A nanobody against a KTSC domain-containing protein

The surface this nanobody covered, on a KTSC domain-containing protein from Candidatus Saccharibacteria, had two neighboring parts. One was a set of strands carrying aromatic and acidic side chains, and the other was the leucine-bearing end of a helix. All structures and outcomes here were predicted computationally, and none was tested by experiment.

Target sequence: MVRSTIPHTVWIDKQAYRLVNADIDGRRFNLRYESIPELGKSEFEFTIGFETFYSPSDKDVEEEFTKRLELLGGTIERPND

Starting nanobody: QVQLVQSGGGLVQAGGSLRLSCAASVRLSKYWVMGWYRQAPGKQRELVADINSLDTKRYADSGKGRFTISRDNAKNTVYLQMNRLKPEDTAVYYCHARNVRDPDEEAWGQGTQVTVSS

A model of the two together, with the target as the first chain:
């Protein structure tokens, strides 16, 4: 399981994405997401990467992740109609 | 109003490369996402790639590993490097920009034809 602060599912433009790879090396994070396929193969992917200073808390990681997701137009909460 | 001016494109043989450029008329705030969509005849316009102010990038699977999006903030410009082009990449490519904080703030470029011959 990836660290509890890293969302397994996120949404961009009402499209759900799942975490498919987490490469975490100390303060460096590379988190790859793929759209959840409706007909077998995912159509889109993205990677959120960042580096923190010092030993990051779970809150530090969550804040850096959320900032980057929001600036792509994404949310960690399922959008409503 | 944001205006997007595209350059690049043209005719290339399969396996070749092209680089598309798109310049915004004004400096865009951190809330803007820029990228490319493409539309082949008889098909719906589809996202190819986009990029935000922190270089977070989203790619369509169709161009994964072959296309790279990047930006130059000093020039208000984004680029799409397209390598190992295939005939199925033939389409009109449109630059797109949107404000994630205001869905009414959106702009499209004029479009550029990319034709990949077999």
């Amino acid at each position: 399981m990836v660290r509890s602060t890293i969302p397994h599912t996120v949404w961009i433009d009402k499209q759900a994405y799942r975490l498919v790879n987490a490469d975490i090396d100390g303060r460096r994070f590379n988190l790859r997401y793929e759209s959840i396929p409706e007909l077998g193969k995912s159509e889109f992917e993205f990677t959120i990467g960042f580096e923190t200073f010092y030993s990051p808390s779970d809150k530090d990681v969550e804040e850096e992740f959320t900032k980057r997701l929001e600036l792509l137009g994404g949310t960690i909460e399922r959008p409503n109609d | 109003q944001v205006q997007l001016v595209q350059s690049g494109g043209g005719l290339v043989q399969a396996g070749g490369s092209l680089r598309l450029s798109c310049a915004a008329s004004v400096r865009l705030s951190k809330y803007w996402v820029m990228g490319w969509y493409r539309q082949a005849p008889g098909k719906q316009r589809e996202l190819v790639a986009d990029i935000n102010s922190l270089d977070t990038k989203r790619y369509a699977d169709s161009g994964k590993g072959r296309f790279t999006i990047s930006r130059d903030n000093a020039k208000n410009t984004v680029y799409l490097q397209m390598n190992r082009l295939k005939p199925e990449d033939t389409a009109v490519y449109y630059c797109h920009a949107r404000n994630v904080r205001d869905p009414d703030e959106e702009a499209w470029g004029q479009g550029t034809q990319v034709t990949v011959s077999s």

Numbering runs sequentially along each chain, without an antibody scheme. In the starting model, the binder's Tyr31, Val33, Asn52, Leu54 and Val100 gathered around the target's Leu71, Leu72 and adjacent residues. On the strand side, the binder's Leu47 and Ala60 rested against target Phe44, while Tyr59 and Asp61 paired their backbones with target Glu45 and Glu43. The binder's Arg58 and Arg98 both formed salt bridges with target Asp13. Each variant was compared with the working design, the best one up to that point.

The first variant combined Val33Pro, Leu54Lys, Tyr59Arg and Arg98Gly, and its predicted effect was strongly negative. No reliable bound arrangement emerged. Val33 had touched target Leu72, and Leu54, in CDR2, had lain against target Lys67, Arg68 and Leu71. A lysine there may have been repelled by the two basic residues, but with four changes none could be singled out.

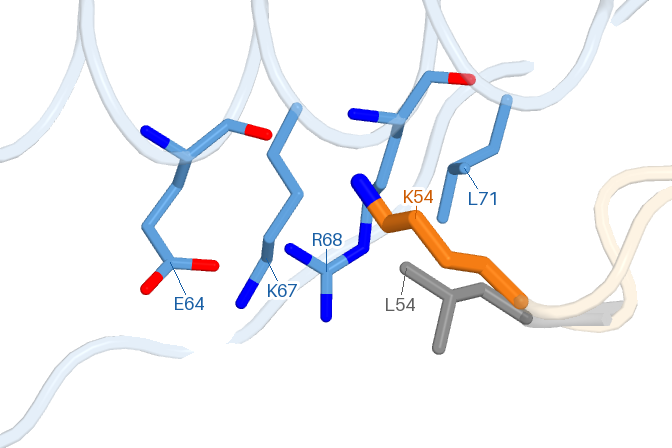
Leu54Lys laid onto the earlier pose near target Lys67, Arg68 and Leu71, with the old side chain gray, the new one orange and target residues blue. Throughout, dashed lines are the polar contacts of just the one model drawn; a bond that most other predictions lack is treated as absent in the text.

Arg58Trp, made alone, was predicted to be highly deleterious. This CDR2 arginine had packed against target Ile12 and Phe46 and hydrogen bonded to Tyr17, besides pairing with Asp13. With tryptophan the model could not place the binder confidently, suggesting that a rigid, neutral ring suited this partly acidic site poorly.

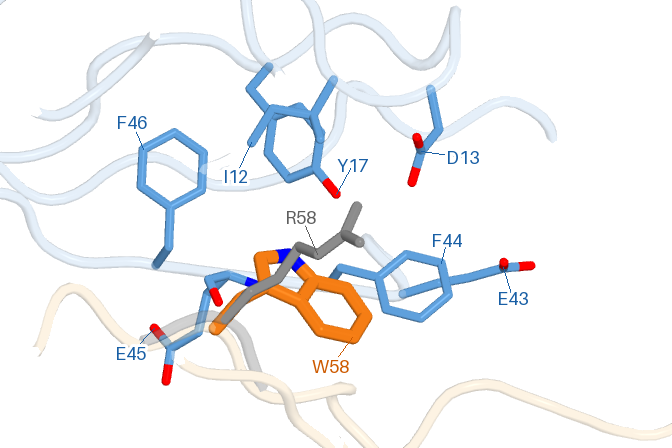
Arg58Trp superimposed on the earlier pose, among target Ile12, Asp13, Tyr17 and Phe46.

Lys30Arg, Leu54Phe, Arg58Val and Arg98Tyr together were computed to be very unfavorable. The binder's position became uncertain. Lys30 had only grazed target Leu71, so the likelier causes were losing both arginines at target Asp13 or setting a larger ring against the helix at binder position 54.

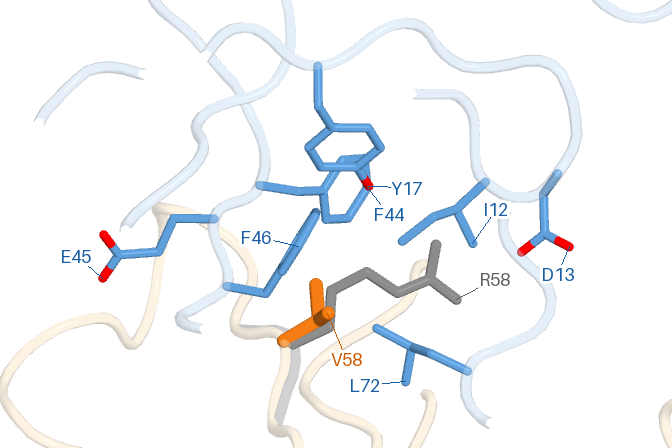
Arg58Val placed on the earlier pose beside target Ile12, Asp13 and Tyr17.

For Leu54Lys with Arg58Gln, the predicted effect was strongly negative. Glutamine can donate hydrogen bonds but is shorter than arginine and has no charge to offer target Asp13, while the lysine again faced a basic stretch of helix. Either could have accounted for the lack of a trustworthy complex.

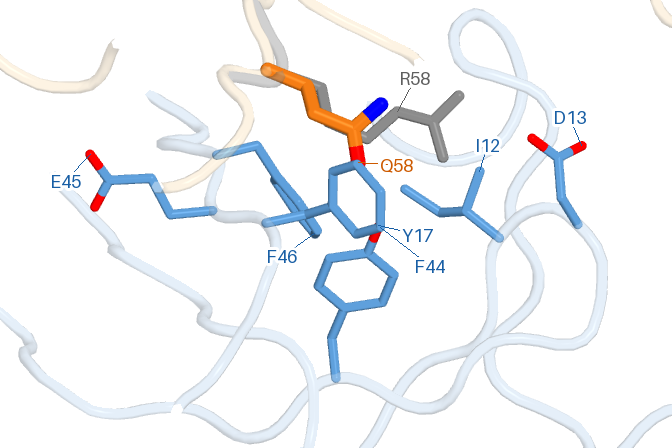
Arg58Gln overlaid on the earlier pose near target Asp13, Tyr17 and Phe46.

The single CDR3 substitution Val100Asn was predicted to be markedly deleterious. Valine had rested on target Gly73, just past the helix. Asparagine kept that contact and added hydrogen bonds to the backbone of target Glu70 and Leu71, so the contacts alone did not explain the result. Possibly the new bonds failed to repay the cost of stripping water from a polar amide.

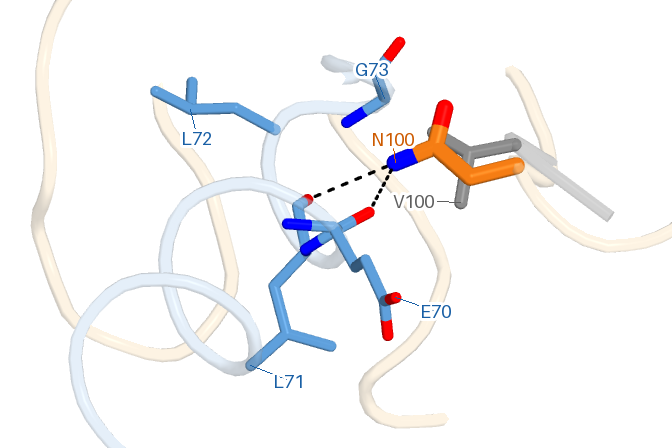
Val100Asn next to target Glu70, Leu71, Leu72 and Gly73.

A variant carrying Leu54Val, Tyr59Val, Arg98Ser and Val100Met was computed to be highly unfavorable. It yielded no dependable pose. Serine was too short to reproduce Arg98's links to target Asp13 and the Leu72 backbone, and the other substitutions reshaped residues facing both helix and strand, so the cause remained unresolved.

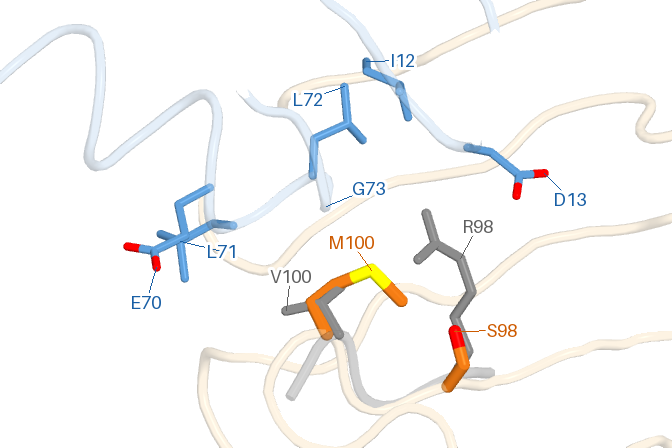
Val100Met and Arg98Ser with target Asp13, Leu71, Leu72 and Gly73.

Next came Asn52Gly, Leu54Ile, Arg58His and Arg98Phe, with a large negative predicted effect. The binder's Asn52 had hydrogen bonded to the backbone of target Arg68 and Leu71, which glycine has no side chain to do. Both arginines at target Asp13 were also gone, and the model settled on no convincing arrangement.

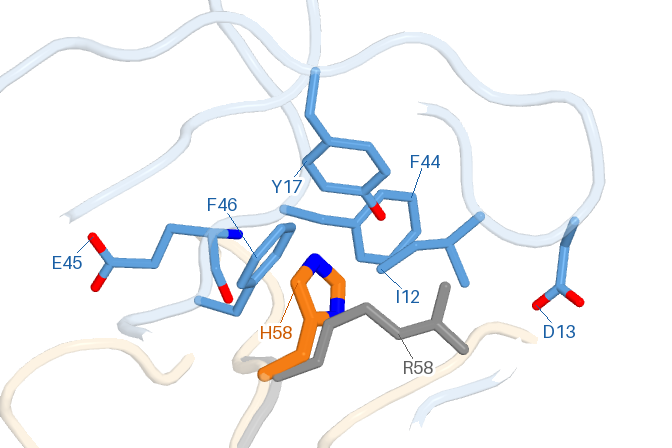
Arg58His set onto the earlier pose near target Ile12, Asp13 and Tyr17.

The combination of Tyr31Phe, Val33Met, Arg58Phe and Tyr59His was predicted to be strongly deleterious. The first two altered the CDR1 residues covering target Leu71 and Leu72. Tyr59 bonded to target Glu45 through its backbone, which histidine could in principle retain, whereas phenylalanine could not keep Arg58's polar contacts. Without a reliable pose, these effects could not be separated.

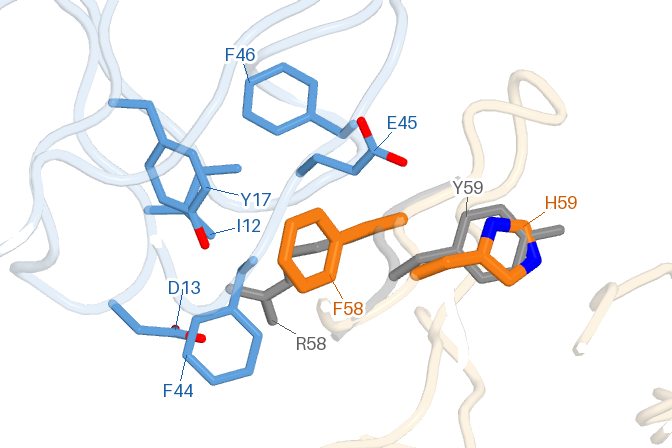
Arg58Phe and Tyr59His laid over the earlier pose near target Asp13, Tyr17, Glu45 and Phe46.

Arg98Gly on its own was computed to be very unfavorable. This CDR3 arginine had spanned the two parts of the site, reaching target Asp13 and the backbone of Leu72, and without it the binder had no well-defined placement. Glycine removed both links and may also have loosened the loop. This substitution could have been enough to account for the first variant's outcome.

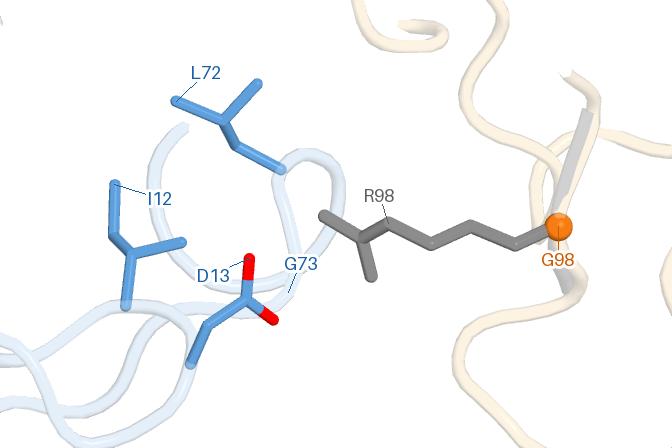
Arg98Gly mapped onto the earlier pose beside target Ile12, Asp13, Leu72 and Gly73.

With Thr56Ile and Asp102Asn, the predicted effect was positive, and this variant became the working design. Threonine in CDR2 had only brushed the target, but isoleucine packed against target Phe46, Arg68 and Leu72, between strand and helix. Binder position 102 made no lasting contact before or after. Better nonpolar packing was a plausible explanation, although removing a negative charge may also have contributed.

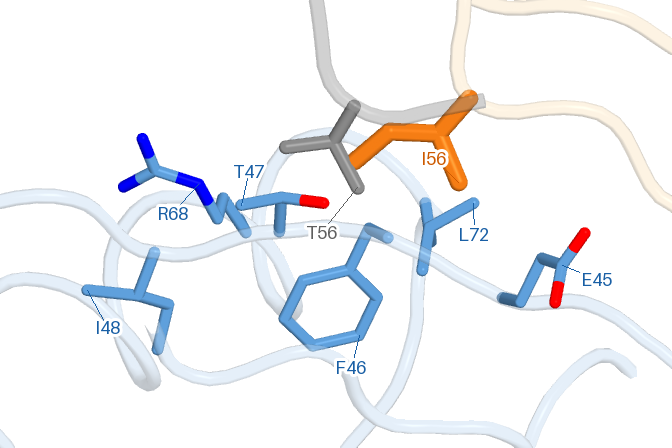
Thr56Ile among target Phe46, Ile48, Arg68 and Leu72.

Arg58Phe, now made alone, was predicted to be severely deleterious. In the working design, the arginine lay against target Tyr17 and Phe44, hydrogen bonded to Tyr17 and paired with Asp13. Phenylalanine gave no credible complex, so aromatic neighbors were apparently not enough to make a ring suitable here.

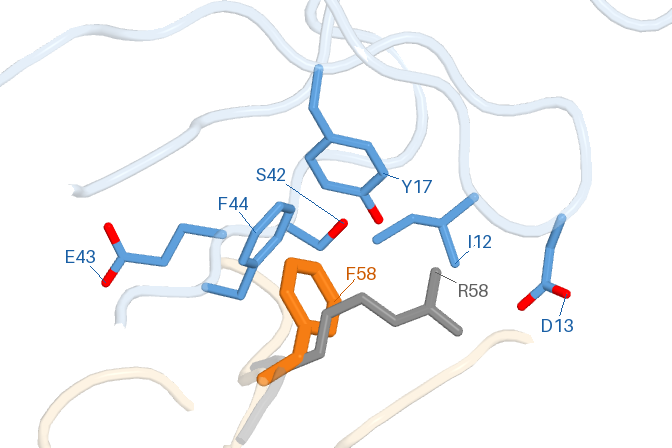
Arg58Phe on the earlier pose near target Asp13, Tyr17 and Phe44.

Two serines, from Asn52Ser and Arg58Ser, were computed to be strongly unfavorable. Asn52 had been touching target Leu71 and bonding to its backbone, while Arg58 reached across to the strands. The bound position became unclear, perhaps because these short side chains weakened both regions at once.

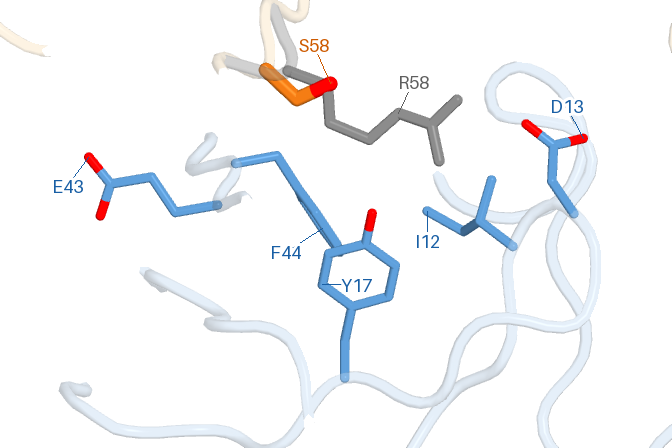
Arg58Ser superimposed on the earlier pose with target Asp13, Tyr17 and Phe44.

The predicted effect of Arg58Val plus Tyr59Glu was sharply negative. Tyr59's backbone had been bonded to target Glu43 in this model, so the new glutamate would have sat by an acidic stretch just as the neighboring positive charge was removed. That mismatch may explain why no confident complex was found.

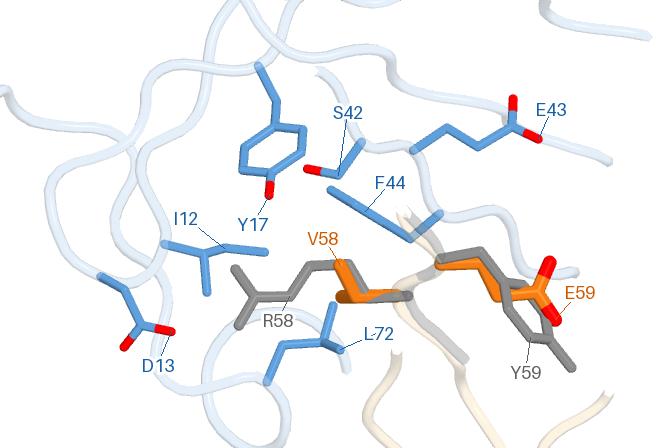
Arg58Val and Tyr59Glu placed on the earlier pose near target Asp13, Tyr17, Glu43 and Phe44.

Arg58Lys was predicted to be beneficial and was carried into the working design. Lysine packed against target Ile12, Tyr17, Phe44 and Phe46, but lacked arginine's salt bridge to Asp13 and hydrogen bond to Tyr17. Elsewhere, binder Arg98 lost its bond to the target Leu72 backbone, and binder Arg101 lost a salt bridge with target Glu70. Those particular bonds were therefore dispensable in this model. What position 58 seemed to need was a long, flexible chain that could lie among nonpolar groups and end in a positive charge.

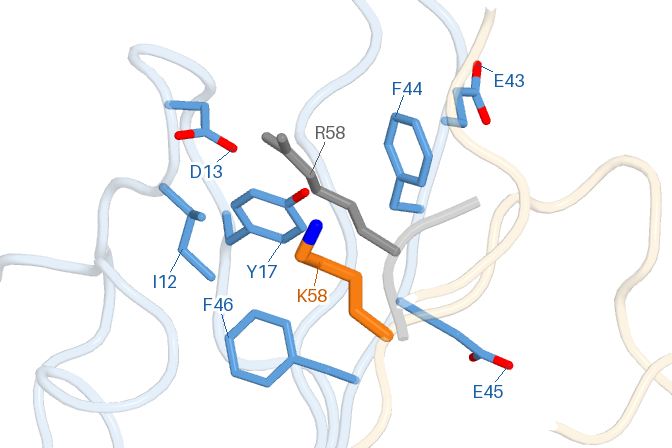
Arg58Lys surrounded by target Ile12, Tyr17, Phe44 and Phe46.

Ile56Val, Lys57Ala, Lys58Arg and Asn102Tyr were together computed to be favorable, and all four entered the working design. Valine kept isoleucine's latest contacts with target Ile48 and Arg68 but gave up Leu72. The restored arginine regained its bonds to target Asp13 and Tyr17. Binder position 57 still only skimmed the strand, and position 102 still had no steady contact.

Nearby, the binder's Asn52 shifted its backbone partner from target Leu71 to Arg68, and Leu54 gained contact with target Lys67. Binder Arg98 recovered its bond to target Leu72 while losing the salt bridge to Asp13. The gain belonged to the whole set, so it did not establish that arginine was preferable to lysine.

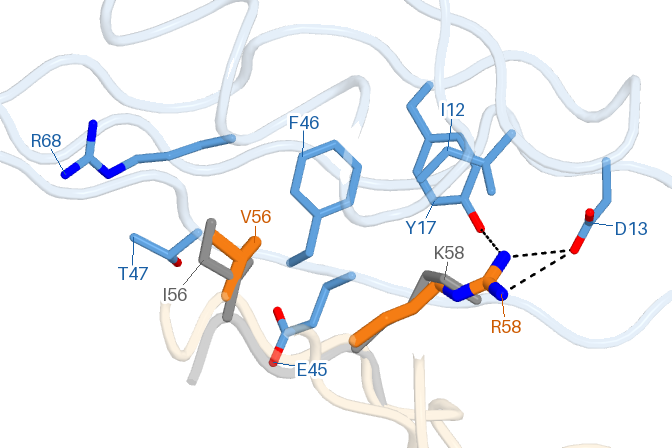
Lys58Arg and Ile56Val with target Asp13, Tyr17, Phe46 and Arg68.

Lys30His was predicted to be about neutral, and the working design kept its lysine. At this CDR1 position, histidine packed against target Leu71, which lysine had scarcely reached. The extra contact at the rim evidently added little.

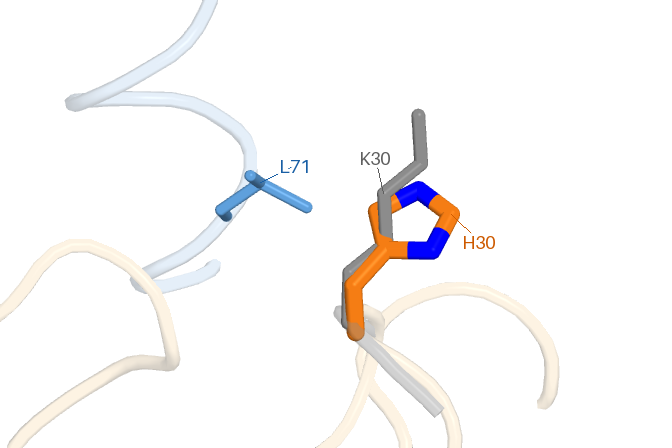
Lys30His beside target Leu71.

For Arg58Leu with Val100Ile, the predicted effect was strongly negative, and no reliable pose remained. Val100 had been touching target Leu71 and Gly73, and isoleucine was a modest enlargement. Leucine removed the charge and reach of Arg58, which made it the likelier cause given the earlier results, though it was not tested alone.

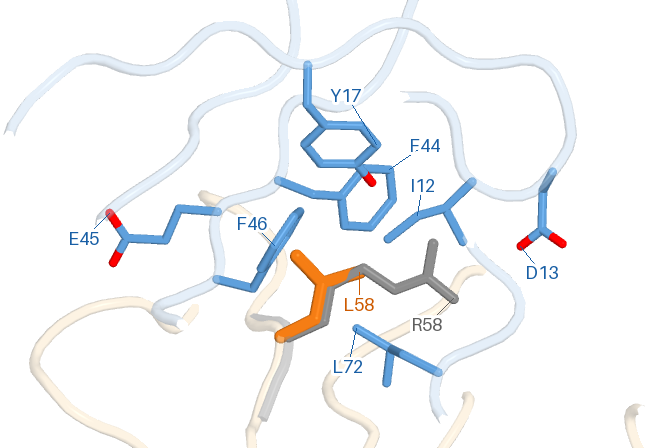
Arg58Leu overlaid on the earlier pose near target Ile12, Asp13, Tyr17 and Phe44.

Lys30Phe was computed to be highly unfavorable. Where lysine had grazed target Leu71, phenylalanine made no steady contact, and the binder's framework Lys64 lost its salt bridge with target Glu45. That distant change suggested a shift in how the binder sat, but the local contacts did not explain why.

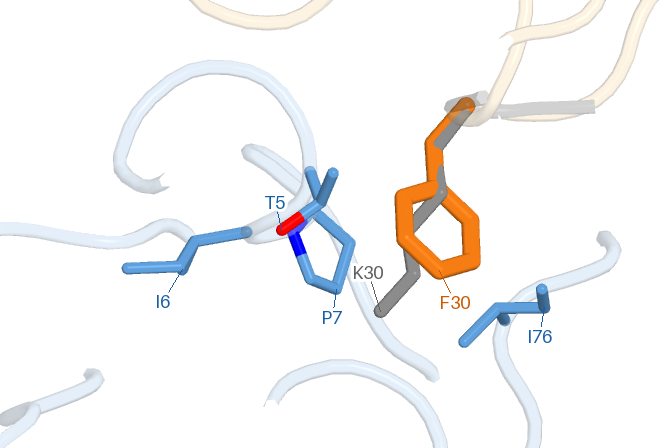
Lys30Phe, with the old binder laid onto the new pose, shown with target Thr5, Ile6, Pro7 and Ile76.

The best design overall came from the Ile56Val, Lys57Ala, Lys58Arg and Asn102Tyr variant. Its net changes from the start were Thr56Val, Lys57Ala and Asp102Tyr. Together they were predicted to be strongly beneficial, and the interface was modelled with confidence.

Final nanobody: QVQLVQSGGGLVQAGGSLRLSCAASVRLSKYWVMGWYRQAPGKQRELVADINSLDVARYADSGKGRFTISRDNAKNTVYLQMNRLKPEDTAVYYCHARNVRYPDEEAWGQGTQVTVSS

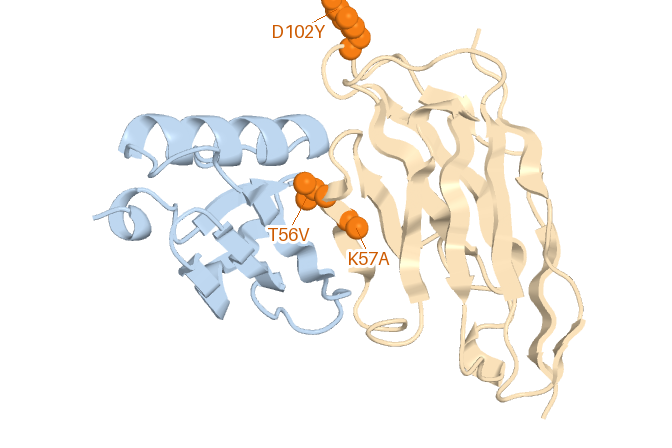
The final complex, with the target pale blue, the binder pale orange and side chains that differ from the start as orange spheres.

For this target, the predictions favor a long, positively charged side chain at binder position 58, either arginine or lysine, facing target Ile12, Asp13, Tyr17 and Phe44. They also favor keeping Arg98 near the helix end and a compact nonpolar residue, valine, at position 100. Isoleucine or valine at position 56 appeared in improved designs, although only alongside other changes.

The best model also covered the target's helix leucines with binder Tyr31, Val33, Asn52 and Leu54, and target Phe44 with Leu47 and Ala60. It paired the backbones of binder Tyr59 and Asp61 with target Glu45 and Glu43, and set binder Lys64 against target Glu34 and Glu45. These contacts look worth preserving, though none was tested individually. The predictions argue against uncharged residues at position 58, especially aromatic ones, and against glycine at 98, asparagine at 100 and phenylalanine at 30.